The target is lactoylglutathione lyase from Bacteria, perhaps a single domain of it, and the binder is a 67-residue minibinder.

Target sequence: MTEQADLINKLGLDSPTQVCLVVRELEQAAQYYENVLGIGPFVFPKIHYKEITYLGQPSDGYWEMAFARMGPLELELSCPLQTPSIYEDFLNEHGEGLHHLGFDIDDLDATIAQAESLGIGVLMSGRTDQGGFAHLDTRKVGGTIFEAIQRPAPRV
Starting binder sequence: DIEEELKEVVYEFANRYPPYEDDDDYVIWIILYKGYWYIFELNDEGIRLYEKYDADYKKYALEMLKQ

Predicted structure:
């Protein structure tokens, strides 16, 4: 293994597909974005994660979400309802605001392993039958969380 | 037709989010659009609009997510 090979093994988080804002009142925020900015329709999915971790430990934190297309990006509005979660942490420290950029990836386990090899820990993660997410602690430079998202296979 | 446009939105998002599979024959999808809540049911036979609420009158749509 050479140093040059290590330099080409990047996380591949270079093309964001999502931006997330943390909000205190989910439906009111969605209505505001539709009425003022014309962003919508907003979808409120019921998502069941089979396991959630927070700072490396099992967690029963809970939050609700709304999604809309925002040009080429997906806008996520997230509203924490039950601690612990990184969204509650963000509200407590910063108030409402821009929380993370999200990136679609192919293999969540591989992405997490590579991030850890680069010294980037996982703040929160969740799993489903066909994918999941991991919030990577990329805040050291630029203060922004990057979320790796493994989507389910397309239904064709 | 707004209903048909929203059905396409449901299909788009259903492909991005895994459905919760319990013994249920369908999954609900909740949309807020132009002052109304739309509740759709999606199953093997397709998608249909189950209920439509004025957004200012009822806020119960989000309570369905907690079930």
């Amino acid at each position: 293994m050479t140093e040059q090979a290590d330099l080409i093994n990047k996380l591949g988080l270079d093309s964001p597909t999502q931006v997330c804002l943390v909000v205190r009142e989910l439906e009111q925020a969605a209505q505001y974005y539709e009425n003022v900015l014309g962003i919508g329709p907003f979808v409120f999915p019921k998502i069941h994660y089979k396991e959630i971790t927070y700072l490396g430990q099992p967690s029963d934190g809970y939050w609700e979400m709304a999604f809309a297309r925002m040009g080429p990006l997906e806008l996520e509005l997230s509203c924490p309802l039950q601690t612990p979660s990184i969204y509650e942490d963000f509200l407590n420290e910063h108030g409402e605001g821009l929380h993370h950029l999200g990136f679609d990836i192919d293999d969540l386990d591989a992405t997490i392993a590579q991030a850890e090899s680069l010294g980037i820990g996982v703040l929160m993660s969740g799993r489903t039958d066909q994918g999941g997410f991991a919030h990577l602690d990329t805040r050291k430079v630029g203060g922004t969380i990057f979320e790796a998202i493994q989507r389910p296979a397309p239904r064709v | 037709d707004i209903e048909e446009e929203l059905k396409e939105v449901v299909y788009e998002f259903a492909n991005r989010y895994p459905p919760y599979e319990d013994d249920d024959d369908y999954v609900i999808w909740i949309i807020l659009y132009k002052g109304y809540w739309y509740i759709f049911e999606l199953n093997d036979e397709g998608i249909r609009l189950y209920e439509k609420y004025d957004a200012d009158y009822k806020k119960y749509a989000l309570e369905m997510l907690k079930q």

Every structure, contact and outcome below is a model's prediction; none was measured in an experiment.

The first variant carried I30V and L32Y, both on the binder's first strand, and was predicted to be neutral against the start. V30 kept the backbone pairing with the target's F44 and still lay against it. L32 had sat on the target's A30, Q31 and F44; Y32 moved onto Q31 and E34 and hydrogen-bonded to N35, keeping the backbone bond to F42. Tyrosine probably suited this mixed patch because it is aromatic yet can hydrogen-bond, though no net gain appeared. The start remained the running best.

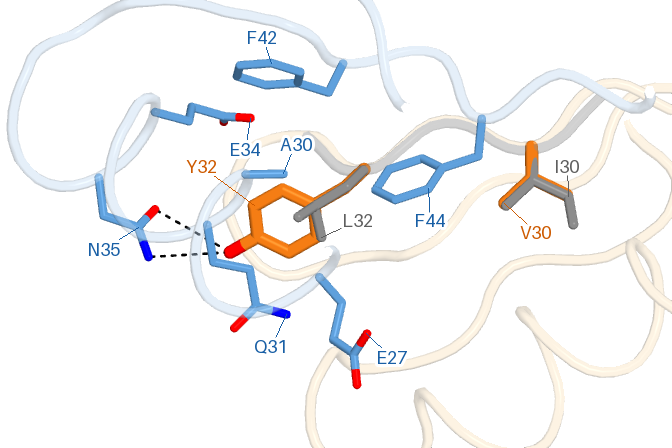
I30V and L32Y on the binder, old side chains gray and new ones orange, with the target's E27, A30, Q31, E34, N35, F42 and F44 in blue. Here and below, any dashes link polar atoms that lie close in one sampled model; the text goes by what most predictions agree on, which may be fewer bonds.

Next came R16Y, Y20K and I31V, again on the starting design. The combination is predicted to be neutral. R16, on the first helix, had formed a salt bridge with the target's E74 while sitting close to the like-charged R151; Y16 gave up the salt bridge and lay against R151. K20 lost the loop tyrosine's contact with H48, and V31 kept only marginal contact around V43. F13 gained contact with E74. Relief from the R16–R151 repulsion may have offset part of the loss. The start was kept.

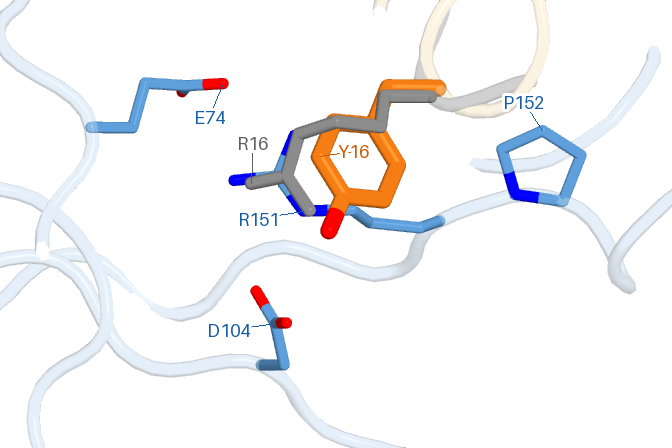
R16Y on the binder, with the target's E74, D104, R151 and P152.

R16N, P18Y and Y33H were then made together in the start, and this variant too was predicted to be neutral. N16 lost the salt bridge with the target's E74 and only grazed R151. Y18, in the loop after the helix, left T128 and P152 for I47. On the first strand, H33 stayed against P41 and added contact and a hydrogen bond to the target's E34. E12 also formed a salt bridge with R69. The new polar contacts plausibly balanced those given up, and the running best did not change.

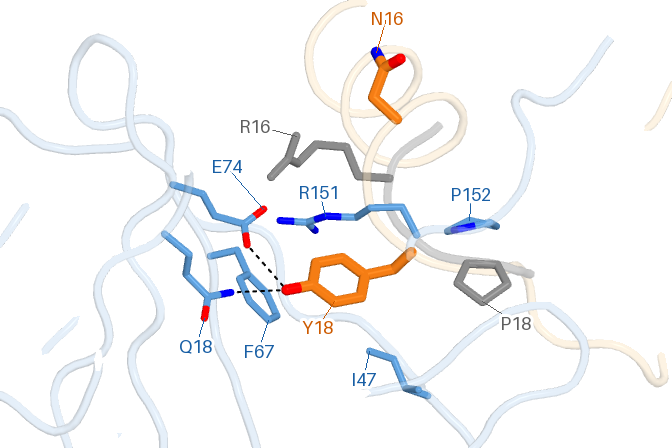
P18Y and R16N, with the old binder laid onto the new pose and the target's Q18, I47, F67, E74, R151 and P152 shown.

The following variant paired E12Q on the first helix with L65V on the second. Predicted effect: neutral. E12 had made only slight contact with the target's R69, and Q12 made none that held. L65 had rested on F44 and K46; the smaller V65 reached both only marginally. The modelled interface apparently tolerated these losses, but the pair does not show how either replacement would behave alone. The start carried on as the running best.

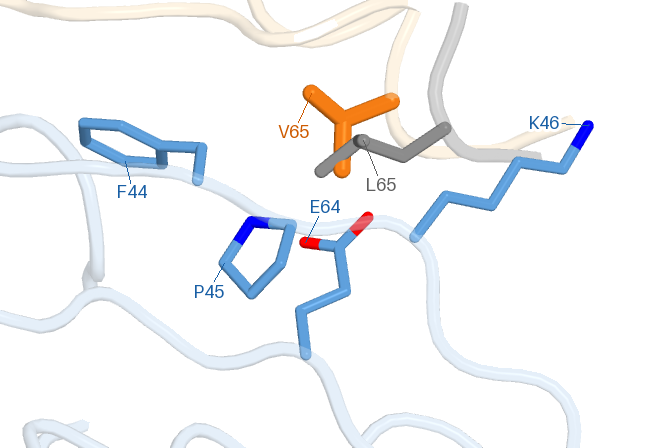
L65V on the binder's second helix, with the target's F44, P45, K46 and E64.

E12A, R16S and L32E went into the start as a set, and the set was predicted to be strongly deleterious. The model could not place this complex reliably, so the new contacts cannot be read. What was replaced is clear: the salt bridge from R16 to the target's E74, and L32's contact with A30, Q31 and F44. An acid at position 32 would sit near the target's acidic E27 and E34, which is one likely source of trouble, but the three replacements cannot be separated. The start was retained.

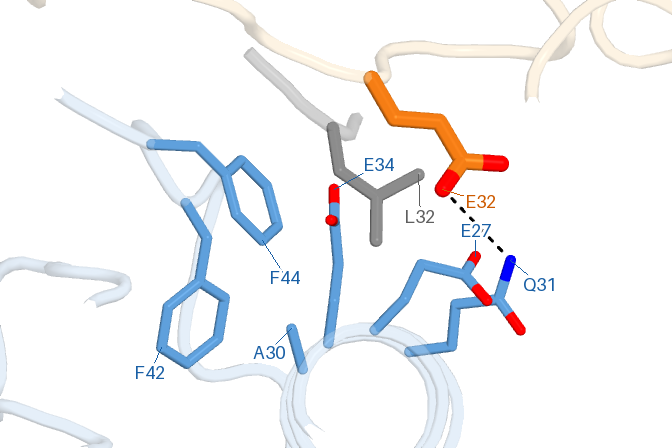
L32E on the binder's first strand, with the target's E27, A30, Q31, E34, F42 and F44.

With V9L, Y33W and K66V, the start gave a variant predicted to be neutral. L9, on the first helix, kept V9's contact with the target's P41 and added V43. W33 also held P41 while spreading onto E34 and G40. V66, on the second helix, exchanged a faint contact with E64 for an equally faint one with K46, and E12 gained a salt bridge with R69. The contacts do not explain why these additions brought no benefit. Nothing was carried forward.

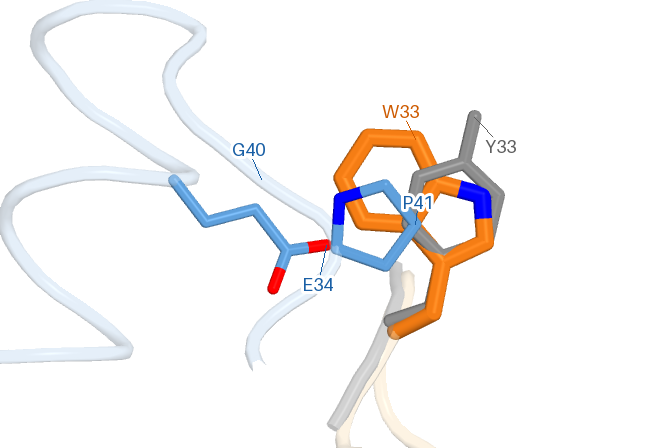
Y33W on the binder's first strand, with the target's E34, G40 and P41.

R16K and Y17N changed neighbours at the end of the first helix, and were predicted to be neutral together. K16 touched the target's E74, R151 and P152 only lightly, without R16's salt bridge. Y17 had rested on I47 and F67 and hydrogen-bonded to E74; N17 made a single hydrogen bond, to R151. Meanwhile E12 formed a salt bridge with R69. That extra charge pairing may have compensated for the lost aromatic contact. The start still stood as the running best.

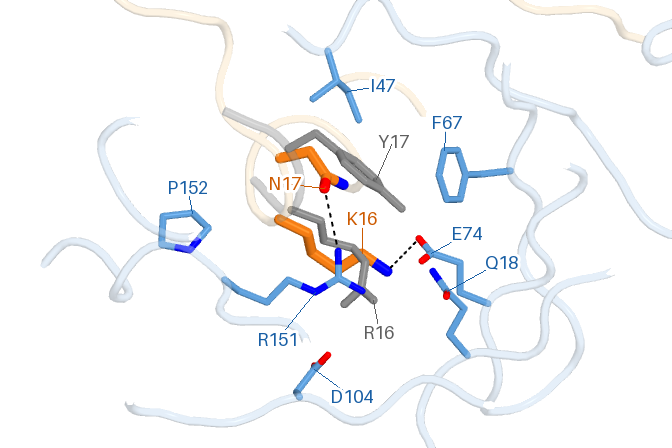
Y17N and R16K on the binder, with the target's Q18, I47, F67, E74, D104, R151 and P152.

R16K returned in the next variant, now with L32Y and M64Y, and this combination was predicted to be beneficial. K16 kept the salt bridge with the target's E74 and lay against R151. Y32 again contacted Q31 and E34, hydrogen-bonded to N35 and kept its backbone bond to F42. Y64, on the second helix, added only a slight touch on K46. Elsewhere E12 paired with R69, F13 reached E74 and Y33 reached E34. The added polar contacts are a reasonable explanation, though L32Y had been neutral alongside I30V, and R16K neutral alongside Y17N. All three replacements were carried into a new running best.

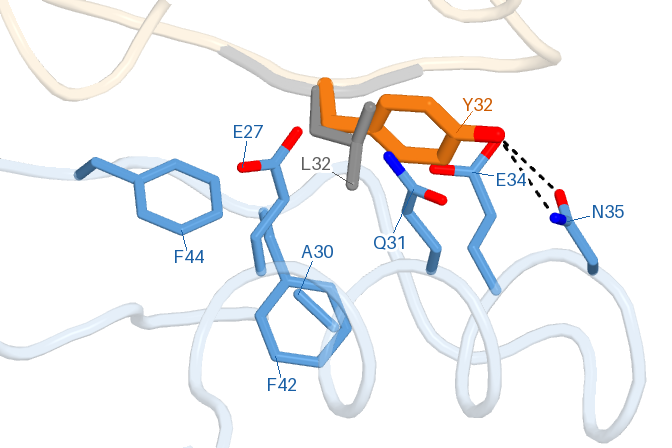
L32Y on the binder's first strand, with the target's E27, A30, Q31, E34, N35, F42 and F44.

On that design, K16R, P18A and I30L were tried together. The variant was predicted to be deleterious. R16 held the salt bridge with the target's E74 and added one with D104, but its charge again sat close to R151. A18 kept P152 and lost T128, while L30 preserved both of I30's contacts with F44. Y20 lost H48, and L65 lost K46 and E64. Alanine's smaller side chain may have weakened the loop's hold, but the cause is not isolated. The running best stayed with K16, P18 and I30.

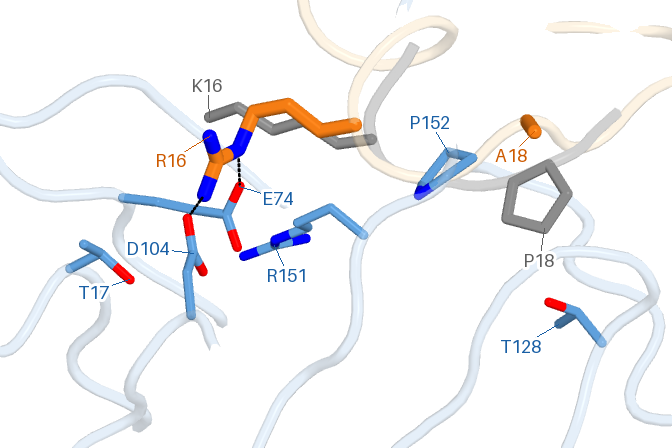
K16R and P18A on the binder, with the target's T17, E74, D104, T128, R151 and P152.

Y33H was then combined with D54P, and the pair was predicted to be beneficial. H33 held Y33's contacts with the target's E34 and P41 and added a hydrogen bond to E34. Position 54 had no steady contact with the target before or after, so any contribution from P54 would have to be indirect. L65 lost its contact with E64. The new polar bond is a plausible source of the gain, yet the same Y33H had been part of a neutral variant earlier, and D54P was never tested apart. Both replacements joined the running best.

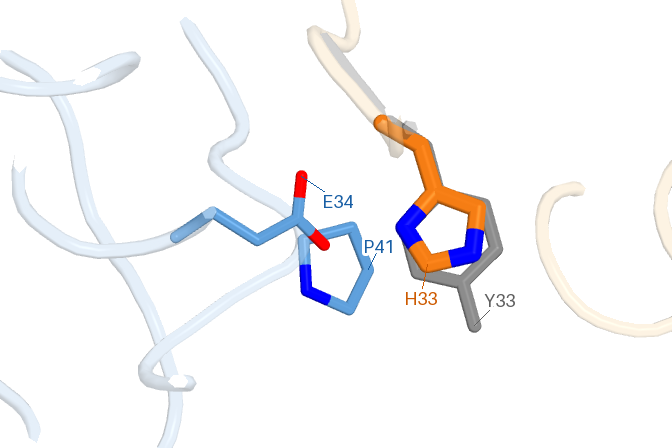
Y33H on the binder's first strand, with the target's E34 and P41.

F13L and Q67H followed, and the result was predicted to be strongly deleterious. F13, on the first helix, had rested on the target's V43, F67 and A68; L13 kept V43, picked up P45 and lost the other two. H67, near the binder's end, made the same slight contact with K46 as Q67 had. L62 also lost its backbone hydrogen bond to E27. The likeliest reason is that leucine, smaller and not aromatic, filled this greasy pocket less well. The running best was unchanged.

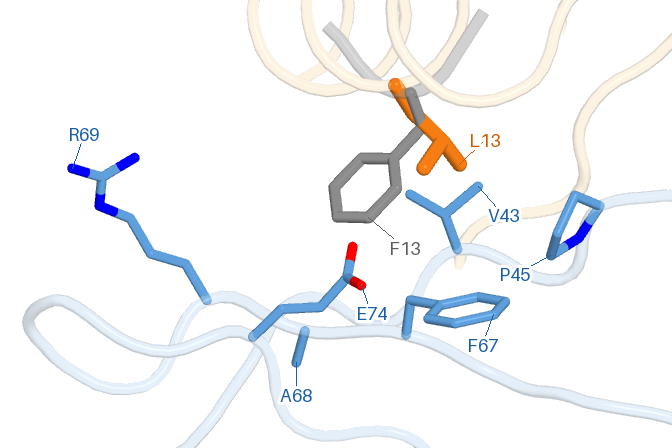
F13L on the binder's first helix, with the target's V43, P45, F67, A68, R69 and E74.

E12W and Y17E made up the next variant, also predicted to be strongly deleterious. W12 lay over the target's R69 and E74 but gave up E12's salt bridge with R69. E17 formed a salt bridge with R151 and kept F67, yet lost I47 and the hydrogen bond to E74, and its negative charge now faced that same glutamate. L62 again lost its backbone bond to E27. Repulsion between E17 and E74 probably contributed, though W12 could have as well. Neither replacement was kept.

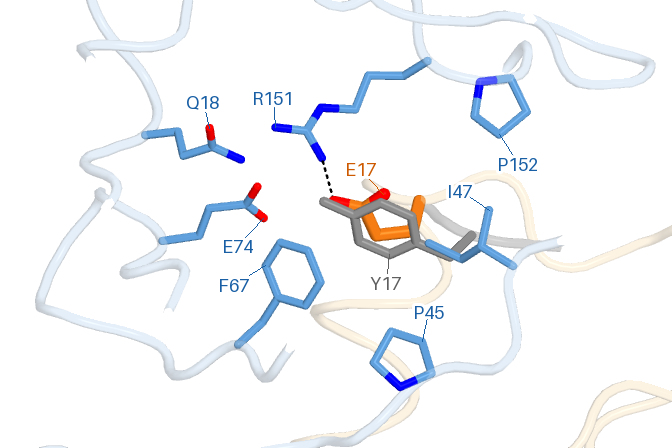
Y17E on the binder, with the target's Q18, P45, I47, F67, E74, R151 and P152.

E12P was tried with K34E, and the two were predicted to be deleterious. P12 reduced the salt bridge with the target's R69 to a marginal touch, and residue 34 of the binder lost its backbone hydrogen bond to the target's E34. The whole pose shifted: L6 and V9 came away from P41, and K16 lost its salt bridge with E74, while F13 gained R69 and D25 gained T128. Proline commonly disrupts a helix, which may account for the shift. The running best kept E12 and K34.

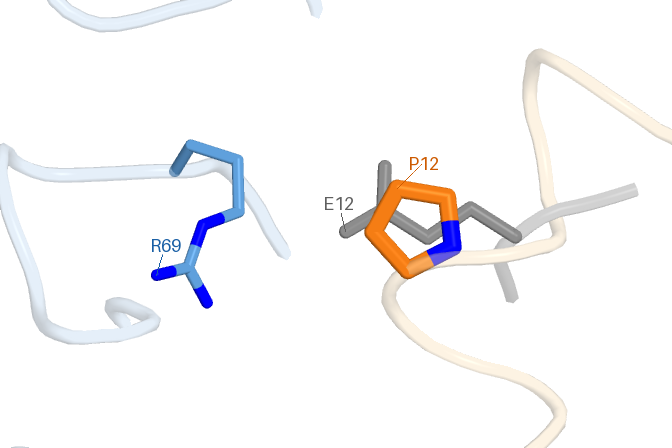
E12P on the binder's first helix, with the target's R69.

E5Y, F13W and K66R entered together next and were predicted to be beneficial. E5 had made no steady contact; Y5 lay against the target's P41. W13 kept V43, F67 and A68 and extended onto E74. On the second helix, R66 turned a faint touch on E64 into a salt bridge, and L65 regained contact with E64. Larger aromatic surface and a new charge pair fit the improvement, but it cannot be divided among the three. All were carried forward.

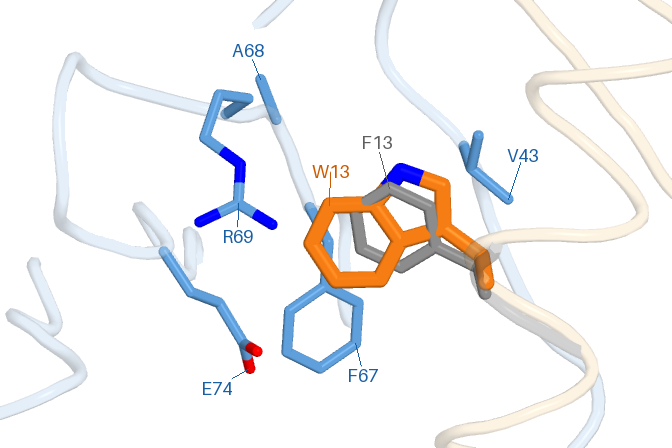
F13W on the binder's first helix, with the target's V43, F67, A68, R69 and E74.

Against this updated design, P18T, Y20W and L62K were predicted to be deleterious. T18 only brushed the target's P152 and R155, where P18 had rested on Q130 and P152. W20 traded H48 for R155. K62, on the second helix, kept E27 but lost L26 and F44, and L65 lost K46. A charged lysine is a poor match for the greasy part of that site, which may explain some of the decline; the other two replacements remain possible causes. The running best was left alone.

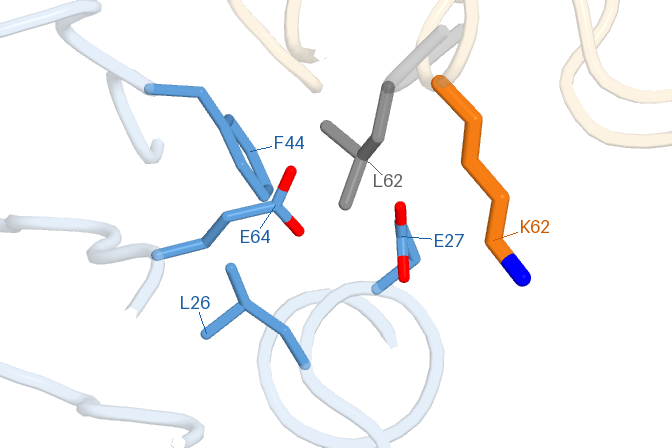
L62K on the binder's second helix, with the target's L26, E27, F44 and E64.

E12D, P18M and I30L came next, with a predicted effect that was again deleterious. D12 no longer held the salt bridge with the target's R69. M18 moved from Q130 and P152 to K46 and I47, while L30 reproduced I30's contacts with F44. Around them, Y17 gained Q18 and E74 but lost P45, and Y20 lost H48. Aspartate is one carbon shorter than glutamate, so it may simply have fallen short of R69. That remains one candidate among three, and none was adopted.

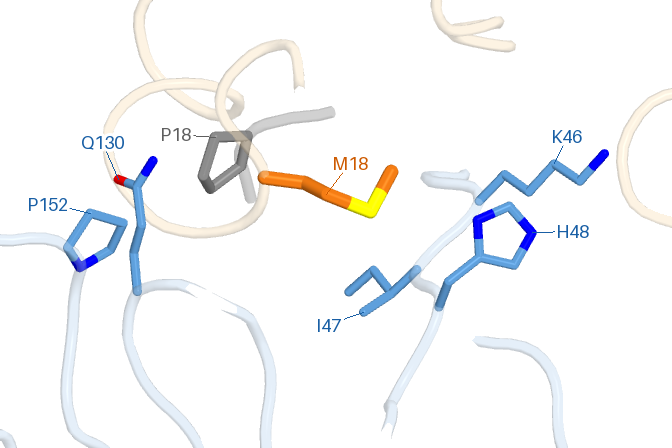
P18M in the binder's loop, with the target's K46, I47, H48, Q130 and P152.

The following variant, L6W with A61K, placed a bulkier residue on the first helix and a charged one on the second. It was predicted to be deleterious. L6 had lain on the target's P41; W6 had no steady contact, and neighbouring Y5 lost P41 too. K61 lost A61's slight touch on E27, and L65 lost E64, although Y17 gained E74. Tryptophan was perhaps too large for the space L6 had occupied. The running best retained L6 and A61.

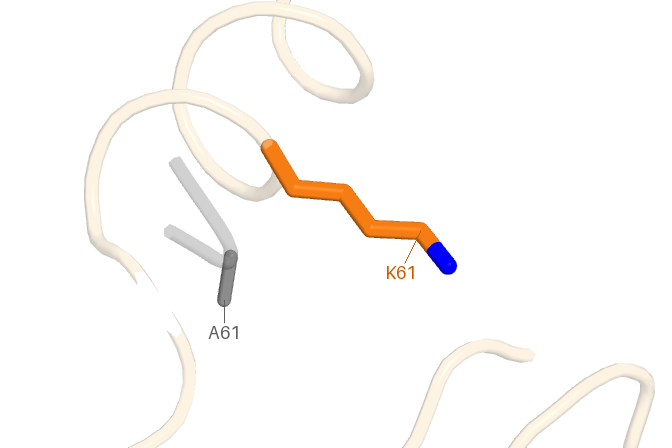
A61K on the binder's second helix, with the old binder laid onto the new pose and no target residue close enough to be drawn.

E12L, W13H and L62I were made together, and the outcome was predicted to be strongly deleterious. L12 could not form a salt bridge with the target's R69 and made no steady contact. H13 kept V43 but lost F67, A68 and E74. I62 held E27 and F44 and lost L26, and P18 lost Q130. The smaller, more polar histidine was probably a poor substitute for tryptophan in its greasy surroundings, but the damage cannot be assigned to it alone. All three were dropped.

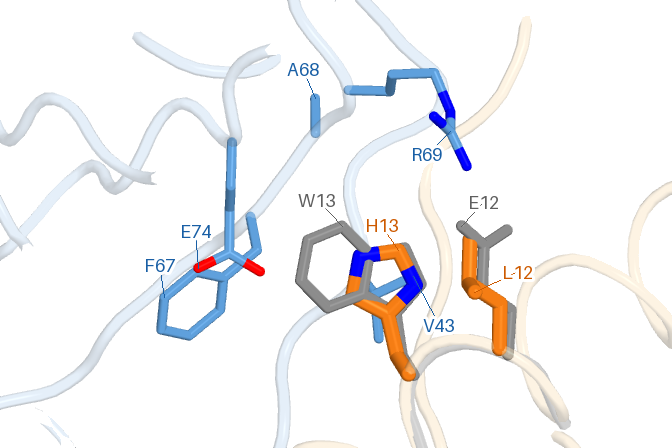
W13H and E12L on the binder's first helix, with the target's V43, F67, A68, R69 and E74.

The last variant combined Y20H, H33V and Y64E, and it too was predicted to be strongly deleterious. H20 still rested on the target's H48. V33 kept P41 but lost both its contact and its hydrogen bond with the target's E34, a bond that valine's side chain cannot make. E64 on the binder lost Y64's slight touch on K46, and L65 lost the target's E64. The missing polar contact at position 33 is a likely factor, not a proven one. The running best was unchanged.

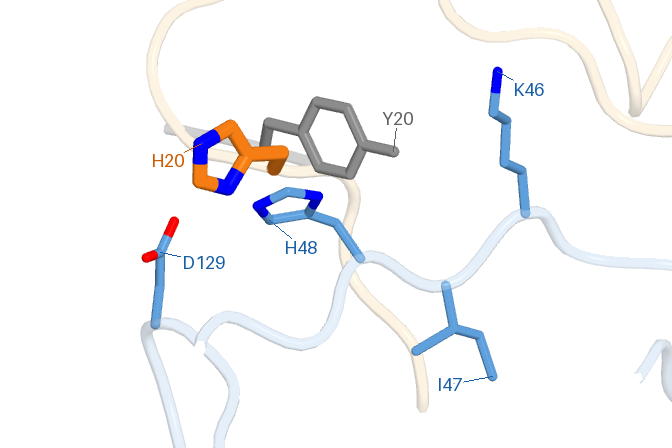
Y20H in the binder's loop, with the target's K46, I47, H48 and D129.

The best design overall was therefore the one that had added E5Y, F13W and K66R to R16K, L32Y, M64Y, Y33H and D54P. It was predicted to be far better than the start.

Final binder sequence: DIEEYLKEVVYEWANKYPPYEDDDDYVIWIIYHKGYWYIFELNDEGIRLYEKYPADYKKYALEYLRQ

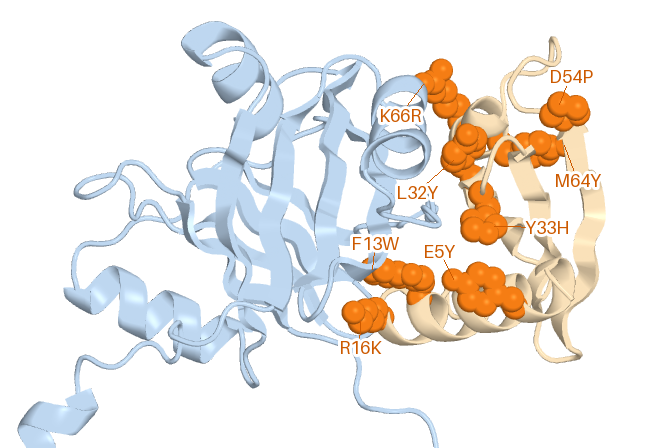
The whole final complex, target pale blue and binder pale orange, with the side chains that differ from the start as orange spheres.

Taken together, the predictions favor a binder that sets a large aromatic at position 13 against the target's V43, F67 and A68. Phenylalanine served there and tryptophan appeared in the best design, while the variants with leucine or histidine fell sharply. Around that anchor, L6 and V9 cover P41, with Y5 adding to them, and L62 and L65 cover F44. L62 is best left greasy and unaltered, whereas position 65 tolerated valine in the one pairing tried.

The rim calls for matched charge and hydrogen bonding. K16 suits E74, although several other residues there were neutral in the starting design. E12 pairs with R69; glutamine was neutral early on, but every later variant that replaced E12 did worse, always with other changes present. R66 pairs with E64. Y17 combines greasy contact with hydrogen bonds to E74 and R151. On the first strand, Y32 reaches Q31, E34 and N35, and H33 reaches E34 and P41, while I30 keeps its backbone pairing with F44.

The things to avoid are acids facing the target's own acids, as at positions 17 and 32, proline within the first helix, and extra bulk at position 6. P18 and Y20 are safer kept: their replacements were neutral in the start and accompanied losses later. Because nearly every variant mixed several replacements, these remain leanings in the predictions, not settled rules.